# Designing an antibody against an acyl-CoA thioesterase

How can an antibody grip a surface that mixes grease with charges of both signs? On this acyl-CoA thioesterase from an unclassified Sediminibacterium, methionine-rich strands lie beside aspartates and lysines, and burying a charge is costly unless it finds a partner. All structures and binding outcomes here are computed, not measured.

Target: MNRIKINLPEHFSFSTHLQIRVTDLNYGGHVGNDTVLSLLQEARQQFLQSRGYAELQVESYGLIMADAMVEYKKEMNHLDQIKIEIVATDFDKMGFDLYYKVTIQKNGEEILAVRAKTGMMLFDYQIGKKVSMTDKIIAVLH

Starting antibody variable domains: VH: EVQLEQSGAELMKPGASVKISCKATGYIFTNLFIEWIKQRPGHSLEWIGEIIIMLDDIYYNEKVKGKVTFTADASSNTAYMQLSSLTSEDSAVYYCARLFGSSNYWGQGTTLTVSS VL: DIELTQSPATLSVTPGDSVSLSCRASQSISKRLHWYQQKSHESPRLLIKYANRLQSGIPSRFSGSGSGTDFTLSINSVETEDFGVYFCQQYVSDPLTFGGGTKLDIK

Backbone model:
């Protein structure tokens, strides 16, 4: 697998704090790669809720993930306090990107743990087809 | 990073059919969202349509209705465009592209020459 | 269909000159416009996304401006590698459409 490098936007419009639980650990005693995606999903849900949306409720539509990229910088361990910052950007005709910055909060310092990006596509689940982004949805997600 | 690799140049006779391929590589979890774009010599770019494999969704530009058929093989991350009843107006470079969010990746192009 | 009209069709300049290329849309597209560079026998290369956002890896001498129907690509102090054809593209709705292009030639 090639090393992935993600260039984050300079500005993030949402943040949340989570604590790493024992159930987040793999058998090696740290947060595994699959669990990182689950942490991002939790933060994404909170971001959408802060905009009055949910993953299955963006106006009358939902979202599906078109792609994902994750750059792992530092292991996260039990009881780590993490901050996850999110911004929606790169809006196009049927979707947008979410960028994620995950930092460990330790002794007054921030340690970069993960950079990530997910491509999110607007989707009408009732008819099973893509739908066009609207200026309203773009403005709300900014 | 995503790469789009297209099949090689084609020299065809009027009335024939041709199938151009576009293979996406670079991501383990990439869904195949492929735009097809035509460029005649000395002309601008013209959107032919798109295929979104996981949704079984195909969208054609009205101007190519009946000329073009999109198919795909999801297991190989490969999209195909078939052109039928070729005429000299079909002579062009054909690009596949992934245009979504921050993704802006173009294949190298496939030159199609239709001559009698 | 949303038509994009680019002007001028050709622009001849000396390296070191600064230039502006125009793209006009037939209806408002907000800021959902890309600018591309295409050199001979190459695929298009994204320069500017969302009207004014420089793509990663593109020199800072390129910039974009505009919203609604009138858009401008600016190249400050043209370099010899900048000669080629420039296209604008809207991504508001199907069909995706491109401008007719502006050819940037060395004088």
């Amino acid at each position: 697998m090639n090393r992935i490098k993600i260039n984050l936007p300079e500005h993030f419009s949402f943040s949340t704090h989570l604590q790493i639980r024992v159930t987040d650990l793999n058998y090696g005693g740290h947060v595994g790669n699959d669990t990182v995606l689950s942490l991002l999903q939790e933060a994404r849900q909170q971001f959408l809720q802060s905009r009055g949306y949910a993953e299955l409720q963006v106006e009358s539509y939902g979202l599906i993930m078109a792609d994902a990229m994750v750059e792992y910088k530092k292991e996260m361990n039990h009881l780590d306090q993490i901050k996850i910052e999110i911004v929606a950007t790169d809006f196009d005709k049927m979707g947008f990107d979410l960028y994620y910055k995950v930092t460990i909060q330790k002794n007054g310092e921030e340690i970069l743990a993960v950079r990530a990006k997910t491509g999110m596509m607007l989707f009408d689940y009732q008819i099973g087809k893509k739908v066009s982004m609207t200026d309203k949805i773009i403005a709300v997600l900014h | 990073e995503v790469q789009l690799e297209q099949s090689g140049a084609e020299l065809m006779k009027p009335g024939a059919s041709v199938k151009i391929s576009c293979k996406a590589t670079g991501y383990i979890f990439t869904n195949l969202f492929i735009e097809w774009i035509k460029q005649r010599p000395g002309h601008s770019l013209e959107w032919i349509g798109e295929i979104i494999i996981m949704l079984d969704d195909i969208y054609y530009n009205e101007k190519v209705k009946g000329k073009v058929t999109f198919t795909a093989d999801a297991s190989s991350n490969t999209a195909y465009m078939q052109l039928s009843s070729l005429t000299s107006e079909d002579s062009a470079v054909y690009y596949c592209a992934r245009l979504f969010g921050s993704s802006n990746y173009w294949g190298q192009g496939t030159t199609l020459t239709v001559s009698s | 269909d949303i038509e994009l009209t680019q002007s001028p069709a050709t622009l001849s300049v000396t390296p070191g000159d600064s230039v502006s290329l125009s793209c006009r849309a037939s209806q408002s597209i907000s800021k959902r416009l890309h600018w591309y560079q295409q050199k001979s026998h190459e695929s298009p290369r994204l320069l500017i996304k969302y009207a004014n956002r420089l793509q990663s890896g593109i020199p800072s001498r390129f910039s974009g401006s505009g919203s609604g129907t009138d858009f401008t690509l600016s190249i400050n102090s043209v370099e010899t590698e900048d000669f080629g054809v420039y296209f604008c593209q809207q991504y508001v709705s199907d069909p995706l459409t491109f401008g007719g292009g502006t050819k940037l030639d060395i004088k």

Numbering runs sequentially along each chain, not by an antibody convention. Each trial alters the parent sequence, the best design so far.

## Trial 1: light-chain serine 56 to tyrosine

This CDR-L2 serine grazes target Asn7. Is the swap a predicted gain, loss or wash?

Result: A wash, so the parent sequence stays. Tyrosine rests against Asn7, but this peripheral contact seems to add little.

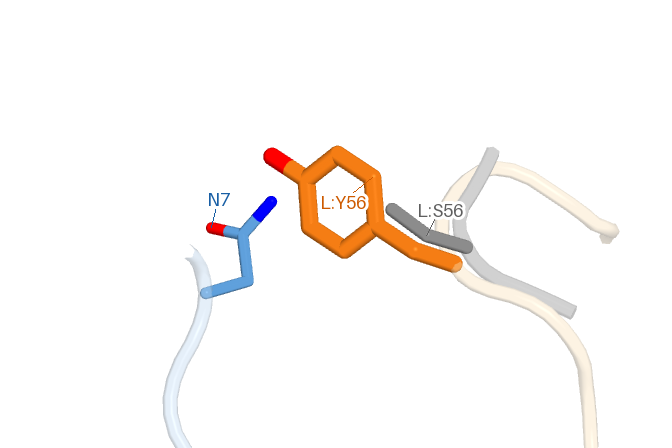
Light-chain serine 56 to tyrosine near target Asn7, with the old side chain gray, the new one orange and target residues blue. These views use one predicted model apiece and draw its polar contacts as dashes; some don't hold up in repeat predictions, and the text doesn't count them.

## Trial 2: heavy-chain leucine 55 to glutamine and tyrosine 59 to phenylalanine

In CDR-H2, Leu55 packs against target Ile64, Met121 and Phe123, and Tyr59 against target Lys130. Does predicted binding improve or worsen?

Result: It worsens. Phe59 still meets Lys130, while Gln55 keeps only Phe123. A polar amide may suit this greasy patch poorly, though the swaps cannot be separated.

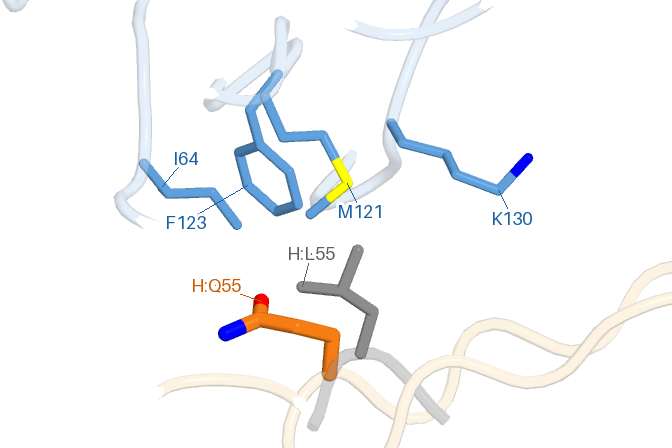
Heavy-chain leucine 55 to glutamine, with target Ile64, Met121, Phe123 and Lys130.

## Trial 3: heavy-chain serine 102 to leucine

This CDR-H3 serine touches target Asp90 and hydrogen-bonds to Asp97 and Lys117. Does leucine compromise modelled recognition?

Result: Yes, severely, and no reliable complex emerges. Leucine probably crowds these charged residues while removing their hydroxyl partner.

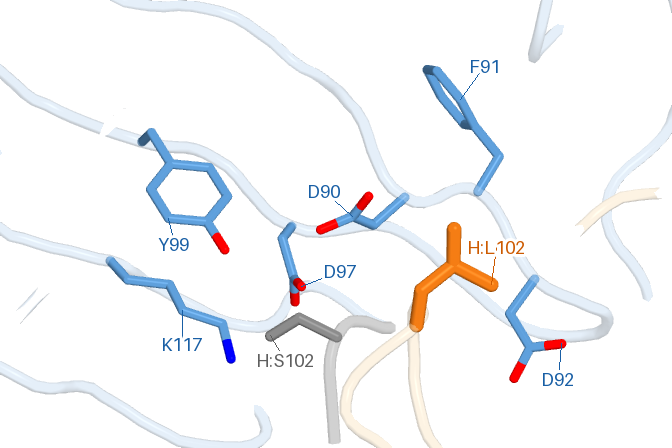
Heavy-chain serine 102 to leucine, with target Asp90, Asp97 and Lys117.

## Trial 4: light-chain leucine 96 to phenylalanine

Leu96, in CDR-L3, leans on target Lys93. Should we expect a gain, loss or wash?

Result: A predicted loss. The ring also touches Lys93, but heavy-chain Asn31 loses its packing against target Ala66. The added bulk may shift the fit.

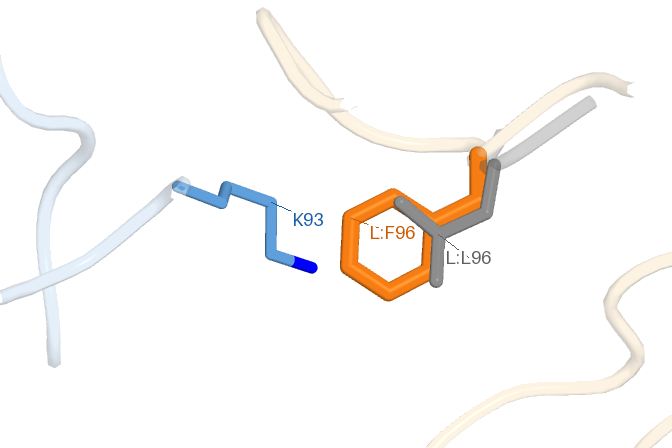
Light-chain leucine 96 to phenylalanine beside target Lys93.

## Trial 5: heavy-chain leucine 55 to asparagine and aspartate 57 to serine

Leu55 covers the target's Ile64 patch, and Asp57 brushes target Gly128, Lys129 and Lys130. Is modelled binding better or worse?

Result: Worse. Asn55 only skims Phe123 and Gly128, and Ser57 only Gly128. Lost hydrophobic cover or the missing negative charge could be responsible.

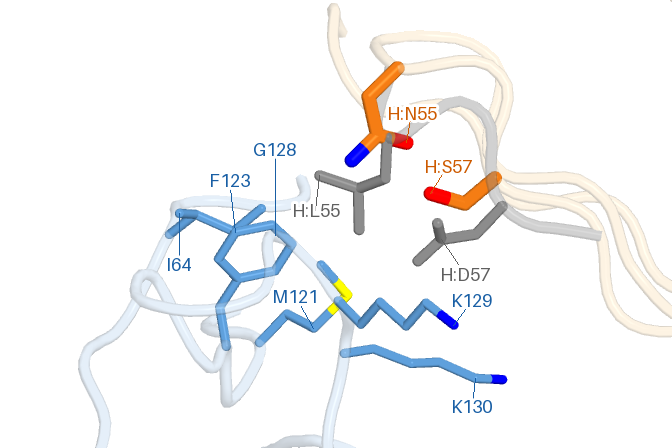
Heavy-chain leucine 55 to asparagine and aspartate 57 to serine, with target Ile64, Phe123 and Lys130.

## Trial 6: heavy-chain isoleucine 52 to alanine and glycine 101 to serine; light-chain tyrosine 91 to serine

Ile52 grazes target Met94 and Lys130. Gly101's backbone bonds to target Asp92, while Tyr91 packs against Asp92 and pairs backbones with Lys93. Does predicted recognition suffer?

Result: Yes, badly, leaving no credible pose. Shrinking two large side chains may hollow out the interface, but no swap is isolated.

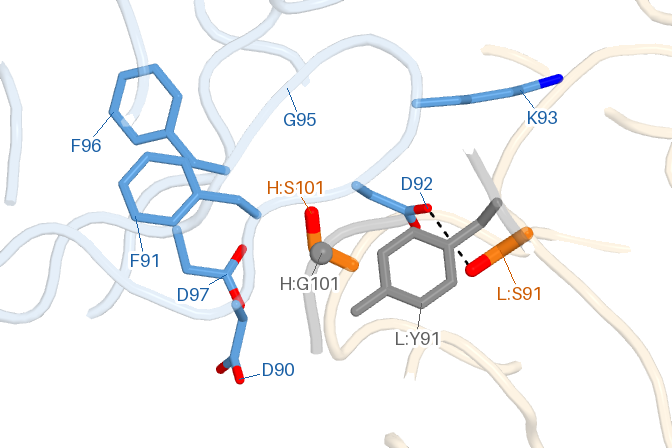
Heavy-chain glycine 101 to serine and light-chain tyrosine 91 to serine, with target Asp92, Lys93 and Asp97.

## Trial 7: heavy-chain phenylalanine 100 to leucine

This CDR-H3 ring lies across target Ala66, Met94, Gly95, Gly119, Met120 and Met121. Gain, loss or wash?

Result: A computed loss. Of those contacts, leucine retains only Gly95. The glycines probably leave a shallow floor that a flat ring fills better.

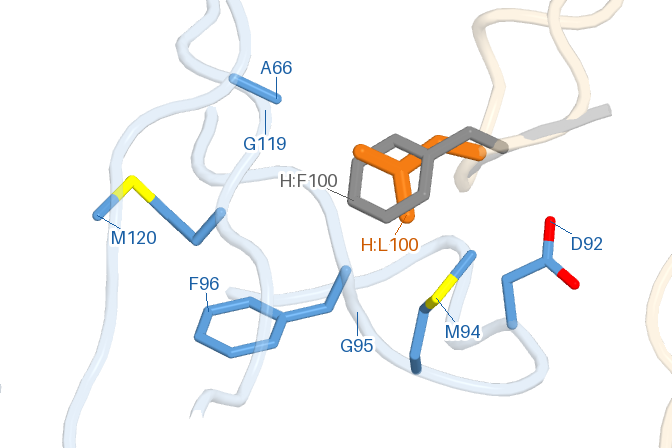
Heavy-chain phenylalanine 100 to leucine, with target Ala66, Met94, Gly95 and Gly119.

## Trial 8: heavy-chain asparagine 31 to aspartate, glutamate 35 to phenylalanine and serine 103 to threonine

Asn31 hydrogen-bonds to the target backbone at Met65 and Ala66. Glu35 lightly touches target Lys93, and Ser103 target Asp67 and Lys117. Do the swaps help or hurt predicted binding?

Result: They hurt greatly, and the model cannot place the antibody confidently. Aspartate lacks asparagine's hydrogen-bond donor and phenylalanine removes a charge near Lys93, but the cause is unresolved.

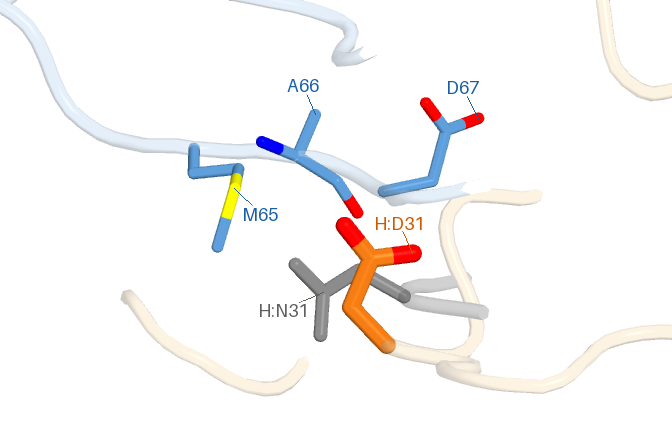
Heavy-chain asparagine 31 to aspartate, with target Met65, Ala66 and Asp67.

## Trial 9: light-chain leucine 96 to aspartate

Leu96 packs against target Lys93. Does aspartate compromise predicted recognition?

Result: No, recognition improves, and this becomes the parent sequence. Asp96 forms a salt bridge with Lys93. That likely explains the gain, since neither leucine nor phenylalanine can offset the lysine's charge.

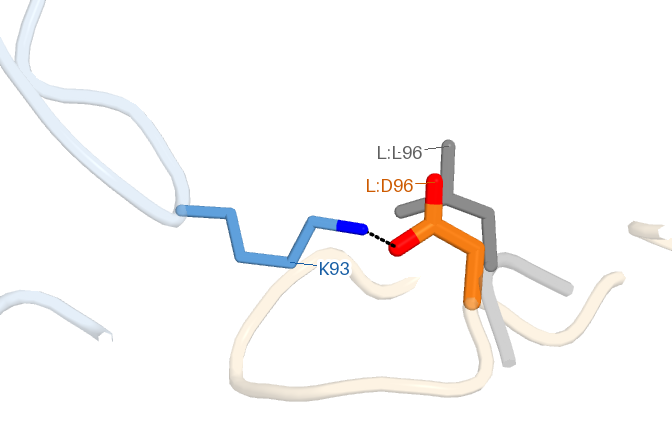
Light-chain leucine 96 to aspartate beside target Lys93.

## Trial 10: heavy-chain glutamate 50 to proline and tyrosine 59 to glutamate; light-chain lysine 49 to arginine

Glu50 and Lys49 form salt bridges with target Lys130 and Asp90, respectively. Tyr59 contacts target Lys129 and bonds to Lys130's backbone. What is the prediction: gain, loss or wash?

Result: A loss. Pro50 and Arg49 touch their partners without bridging, and Glu59 hardly reaches Lys130. Light-chain Asp94 also loses its bridge to Lys130, so broken charge pairing is a plausible cause.

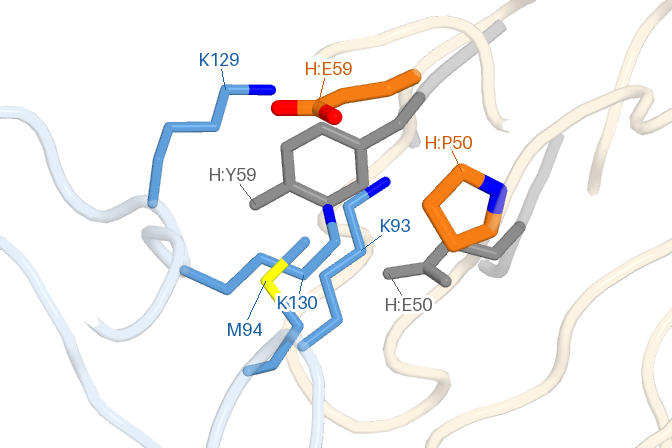
Heavy-chain tyrosine 59 to glutamate and glutamate 50 to proline, with target Lys93, Lys129 and Lys130.

## Trial 11: heavy-chain asparagine 31 to phenylalanine; light-chain arginine 32 to tyrosine

Asn31 bonds to the target backbone at Met65 and Ala66. Arg32 bridges to target Asp135 and contacts Met133 and Ile138. Is binding expected to strengthen or weaken?

Result: It is expected to weaken. Phe31 lies against target Ile64, Met65, Ala66 and Met121, and Tyr32 against Asp92. The new packing apparently fails to repay the polar bonds lost at both positions.

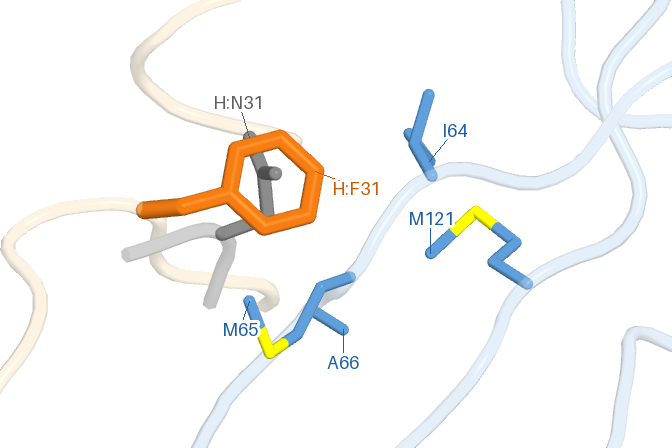
Heavy-chain asparagine 31 to phenylalanine, with target Ile64, Met65, Ala66 and Met121.

## Trial 12: heavy-chain leucine 55 to phenylalanine

In the current parent sequence, Leu55 rests on target Phe123. Is modelled recognition compromised?

Result: Yes. Phe55 reaches both Ile64 and Phe123, while light-chain Asp94 stops packing against target Lys93. The contacts do not clearly explain the decline.

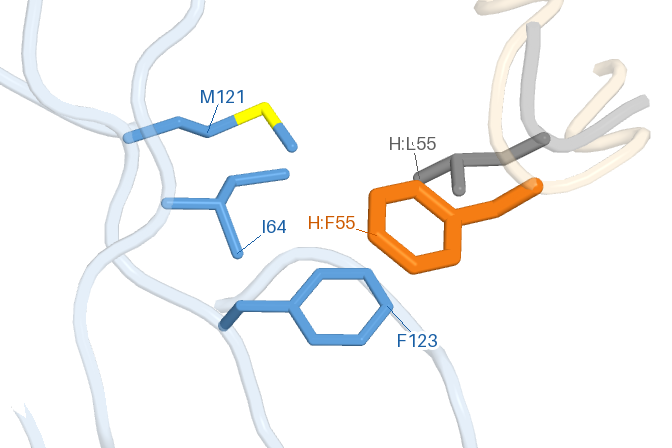
Heavy-chain leucine 55 to phenylalanine, with target Ile64, Met121 and Phe123.

## Trial 13: heavy-chain tyrosine 27 to histidine and glycine 101 to isoleucine; light-chain tyrosine 91 to arginine

Tyr27 touches target Met69, Gly101 bonds to target Asp92, and Tyr91 lies against Asp92 and Lys93. Gain, loss or wash?

Result: A predicted wash, so nothing carries forward. Ile101 adds packing around target Gly95, Phe96 and Asp97, but His27 loses contact. Arg91 bridges to Asp92 while approaching the like-charged Lys93. Benefits and costs may cancel.

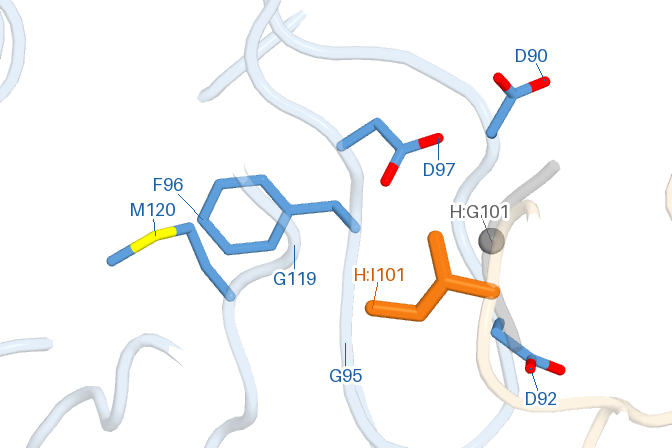
Heavy-chain glycine 101 to isoleucine, with target Asp92, Gly95, Phe96 and Asp97.

## Trial 14: heavy-chain tyrosine 59 to arginine and phenylalanine 100 to valine; light-chain serine 30 to threonine

Tyr59 meets target Lys129 and Lys130, Phe100 covers the target's methionine-rich floor, and Ser30 grazes target Asp135. Does computed binding rise or fall?

Result: It falls sharply, with no dependable pose. Valine is the leading suspect, since leucine alone at position 100 already hurt, though the other swaps may contribute.

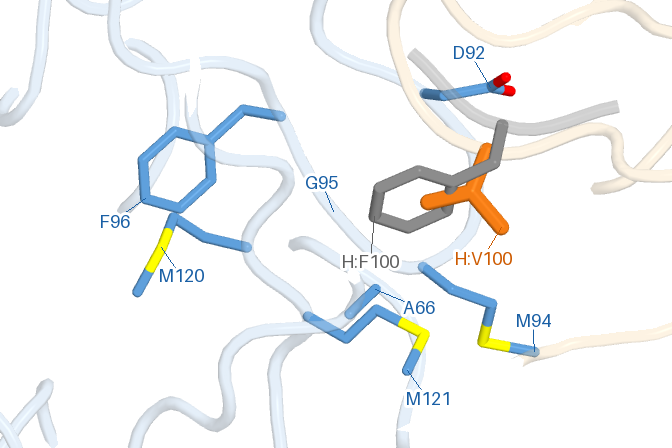
Heavy-chain phenylalanine 100 to valine, with target Met94, Gly95, Met120 and Met121.

## Trial 15: heavy-chain leucine 55 to phenylalanine and glycine 101 to threonine; light-chain tyrosine 91 to leucine

Leu55 touches target Phe123, Gly101 bonds to target Asp92, and Tyr91 contacts Asp92 and Lys93. Does predicted recognition suffer?

Result: No, it improves, and all three swaps enter the parent sequence. Thr101 keeps the backbone bond, packs against target Gly95, Phe96 and Asp97, and hydrogen-bonds to Asp97. Leu91 touches Asp92 and pairs backbones with Lys93, while Phe55 adds target Ile64. Since Phe55 alone hurt, the gain probably depends on the other swaps or the combination.

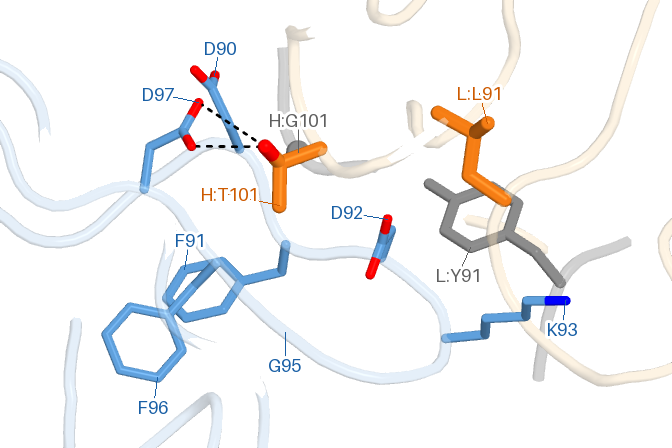
Heavy-chain glycine 101 to threonine and light-chain tyrosine 91 to leucine, with target Asp92, Lys93 and Asp97.

## Trial 16: heavy-chain asparagine 31 to leucine and leucine 32 to valine

In CDR-H1, Asn31 now only brushes target Ile64, Met65 and Ala66, and Leu32 makes no lasting contact. Gain, loss or wash?

Result: A predicted gain, and both swaps join the parent sequence. Val32 settles against Ala66, while Leu31 has no steady partner. The loop may sit better, though neither swap earns separate credit.

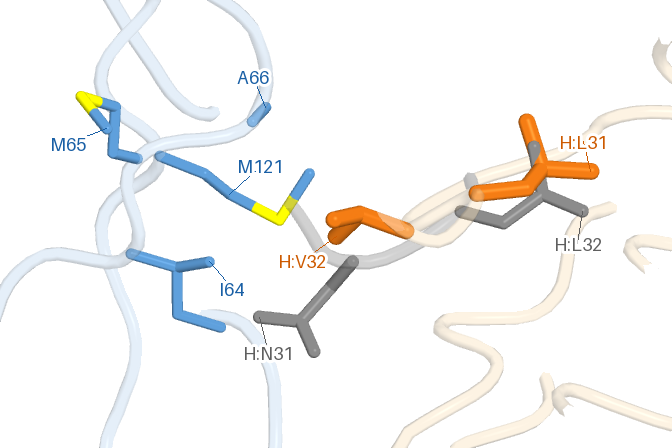
Heavy-chain asparagine 31 to leucine and leucine 32 to valine near target Ile64, Met65 and Ala66, with the old antibody overlaid on the new pose.

## Trial 17: heavy-chain tyrosine 59 to lysine

Tyr59 packs against target Lys130 and bonds to its backbone. Does lysine improve or worsen modelled binding?

Result: Neither; it looks neutral, and the parent sequence stays. Lys59 scarcely touches Lys130, but heavy-chain Leu31 gains contacts with target Ile64 and Ala66, perhaps compensating.

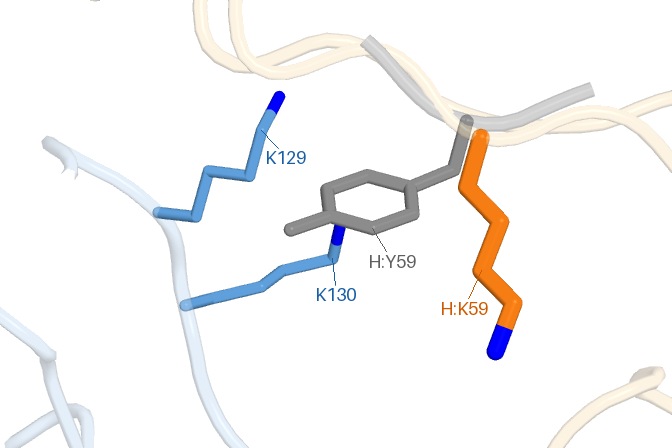
Heavy-chain tyrosine 59 to lysine, with target Lys129 and Lys130.

## The overall best design

Trial 16's design is predicted to bind far better than the start, with a confidently modelled interface. It carries heavy-chain Leu31, Val32, Phe55 and Thr101, and light-chain Leu91 and Asp96.

Final sequences: VH: EVQLEQSGAELMKPGASVKISCKATGYIFTLVFIEWIKQRPGHSLEWIGEIIIMFDDIYYNEKVKGKVTFTADASSNTAYMQLSSLTSEDSAVYYCARLFTSSNYWGQGTTLTVSS VL: DIELTQSPATLSVTPGDSVSLSCRASQSISKRLHWYQQKSHESPRLLIKYANRLQSGIPSRFSGSGSGTDFTLSINSVETEDFGVYFCQQLVSDPDTFGGGTKLDIK

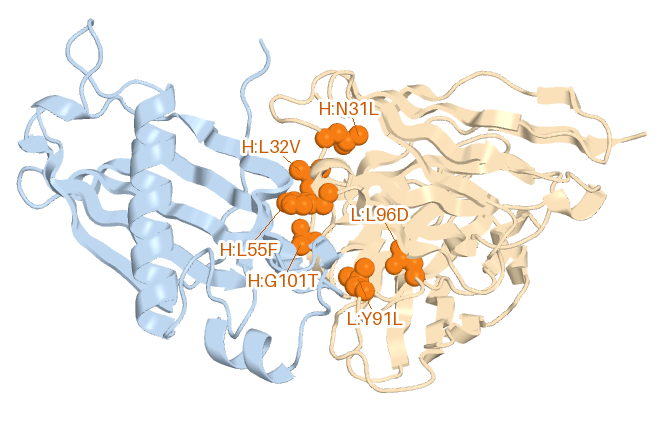
The final complex, with the target pale blue, the antibody pale orange and changed side chains as orange spheres.

## What this target wants

The predictions favor an aromatic ring at heavy-chain 100, over target Met94, Gly95 and Met121, and a small hydroxyl at heavy-chain 102, between target Asp97 and Lys117. They also favor acids around target Lys93 and Lys130, supplied by heavy-chain Glu50 and light-chain Asp94 and Asp96.

Heavy-chain Thr101, Phe55 and Val32 and light-chain Leu91 are supported only in combination. Heavy-chain 55 seems to prefer a hydrophobic side chain, though bigger is not automatically better. Light-chain 56 tolerates tyrosine and heavy-chain 59 tolerates lysine.

The models argue against smaller aliphatic residues at heavy-chain 100, greasy bulk at heavy-chain 102 or light-chain 96, and trading charge pairs for packing alone.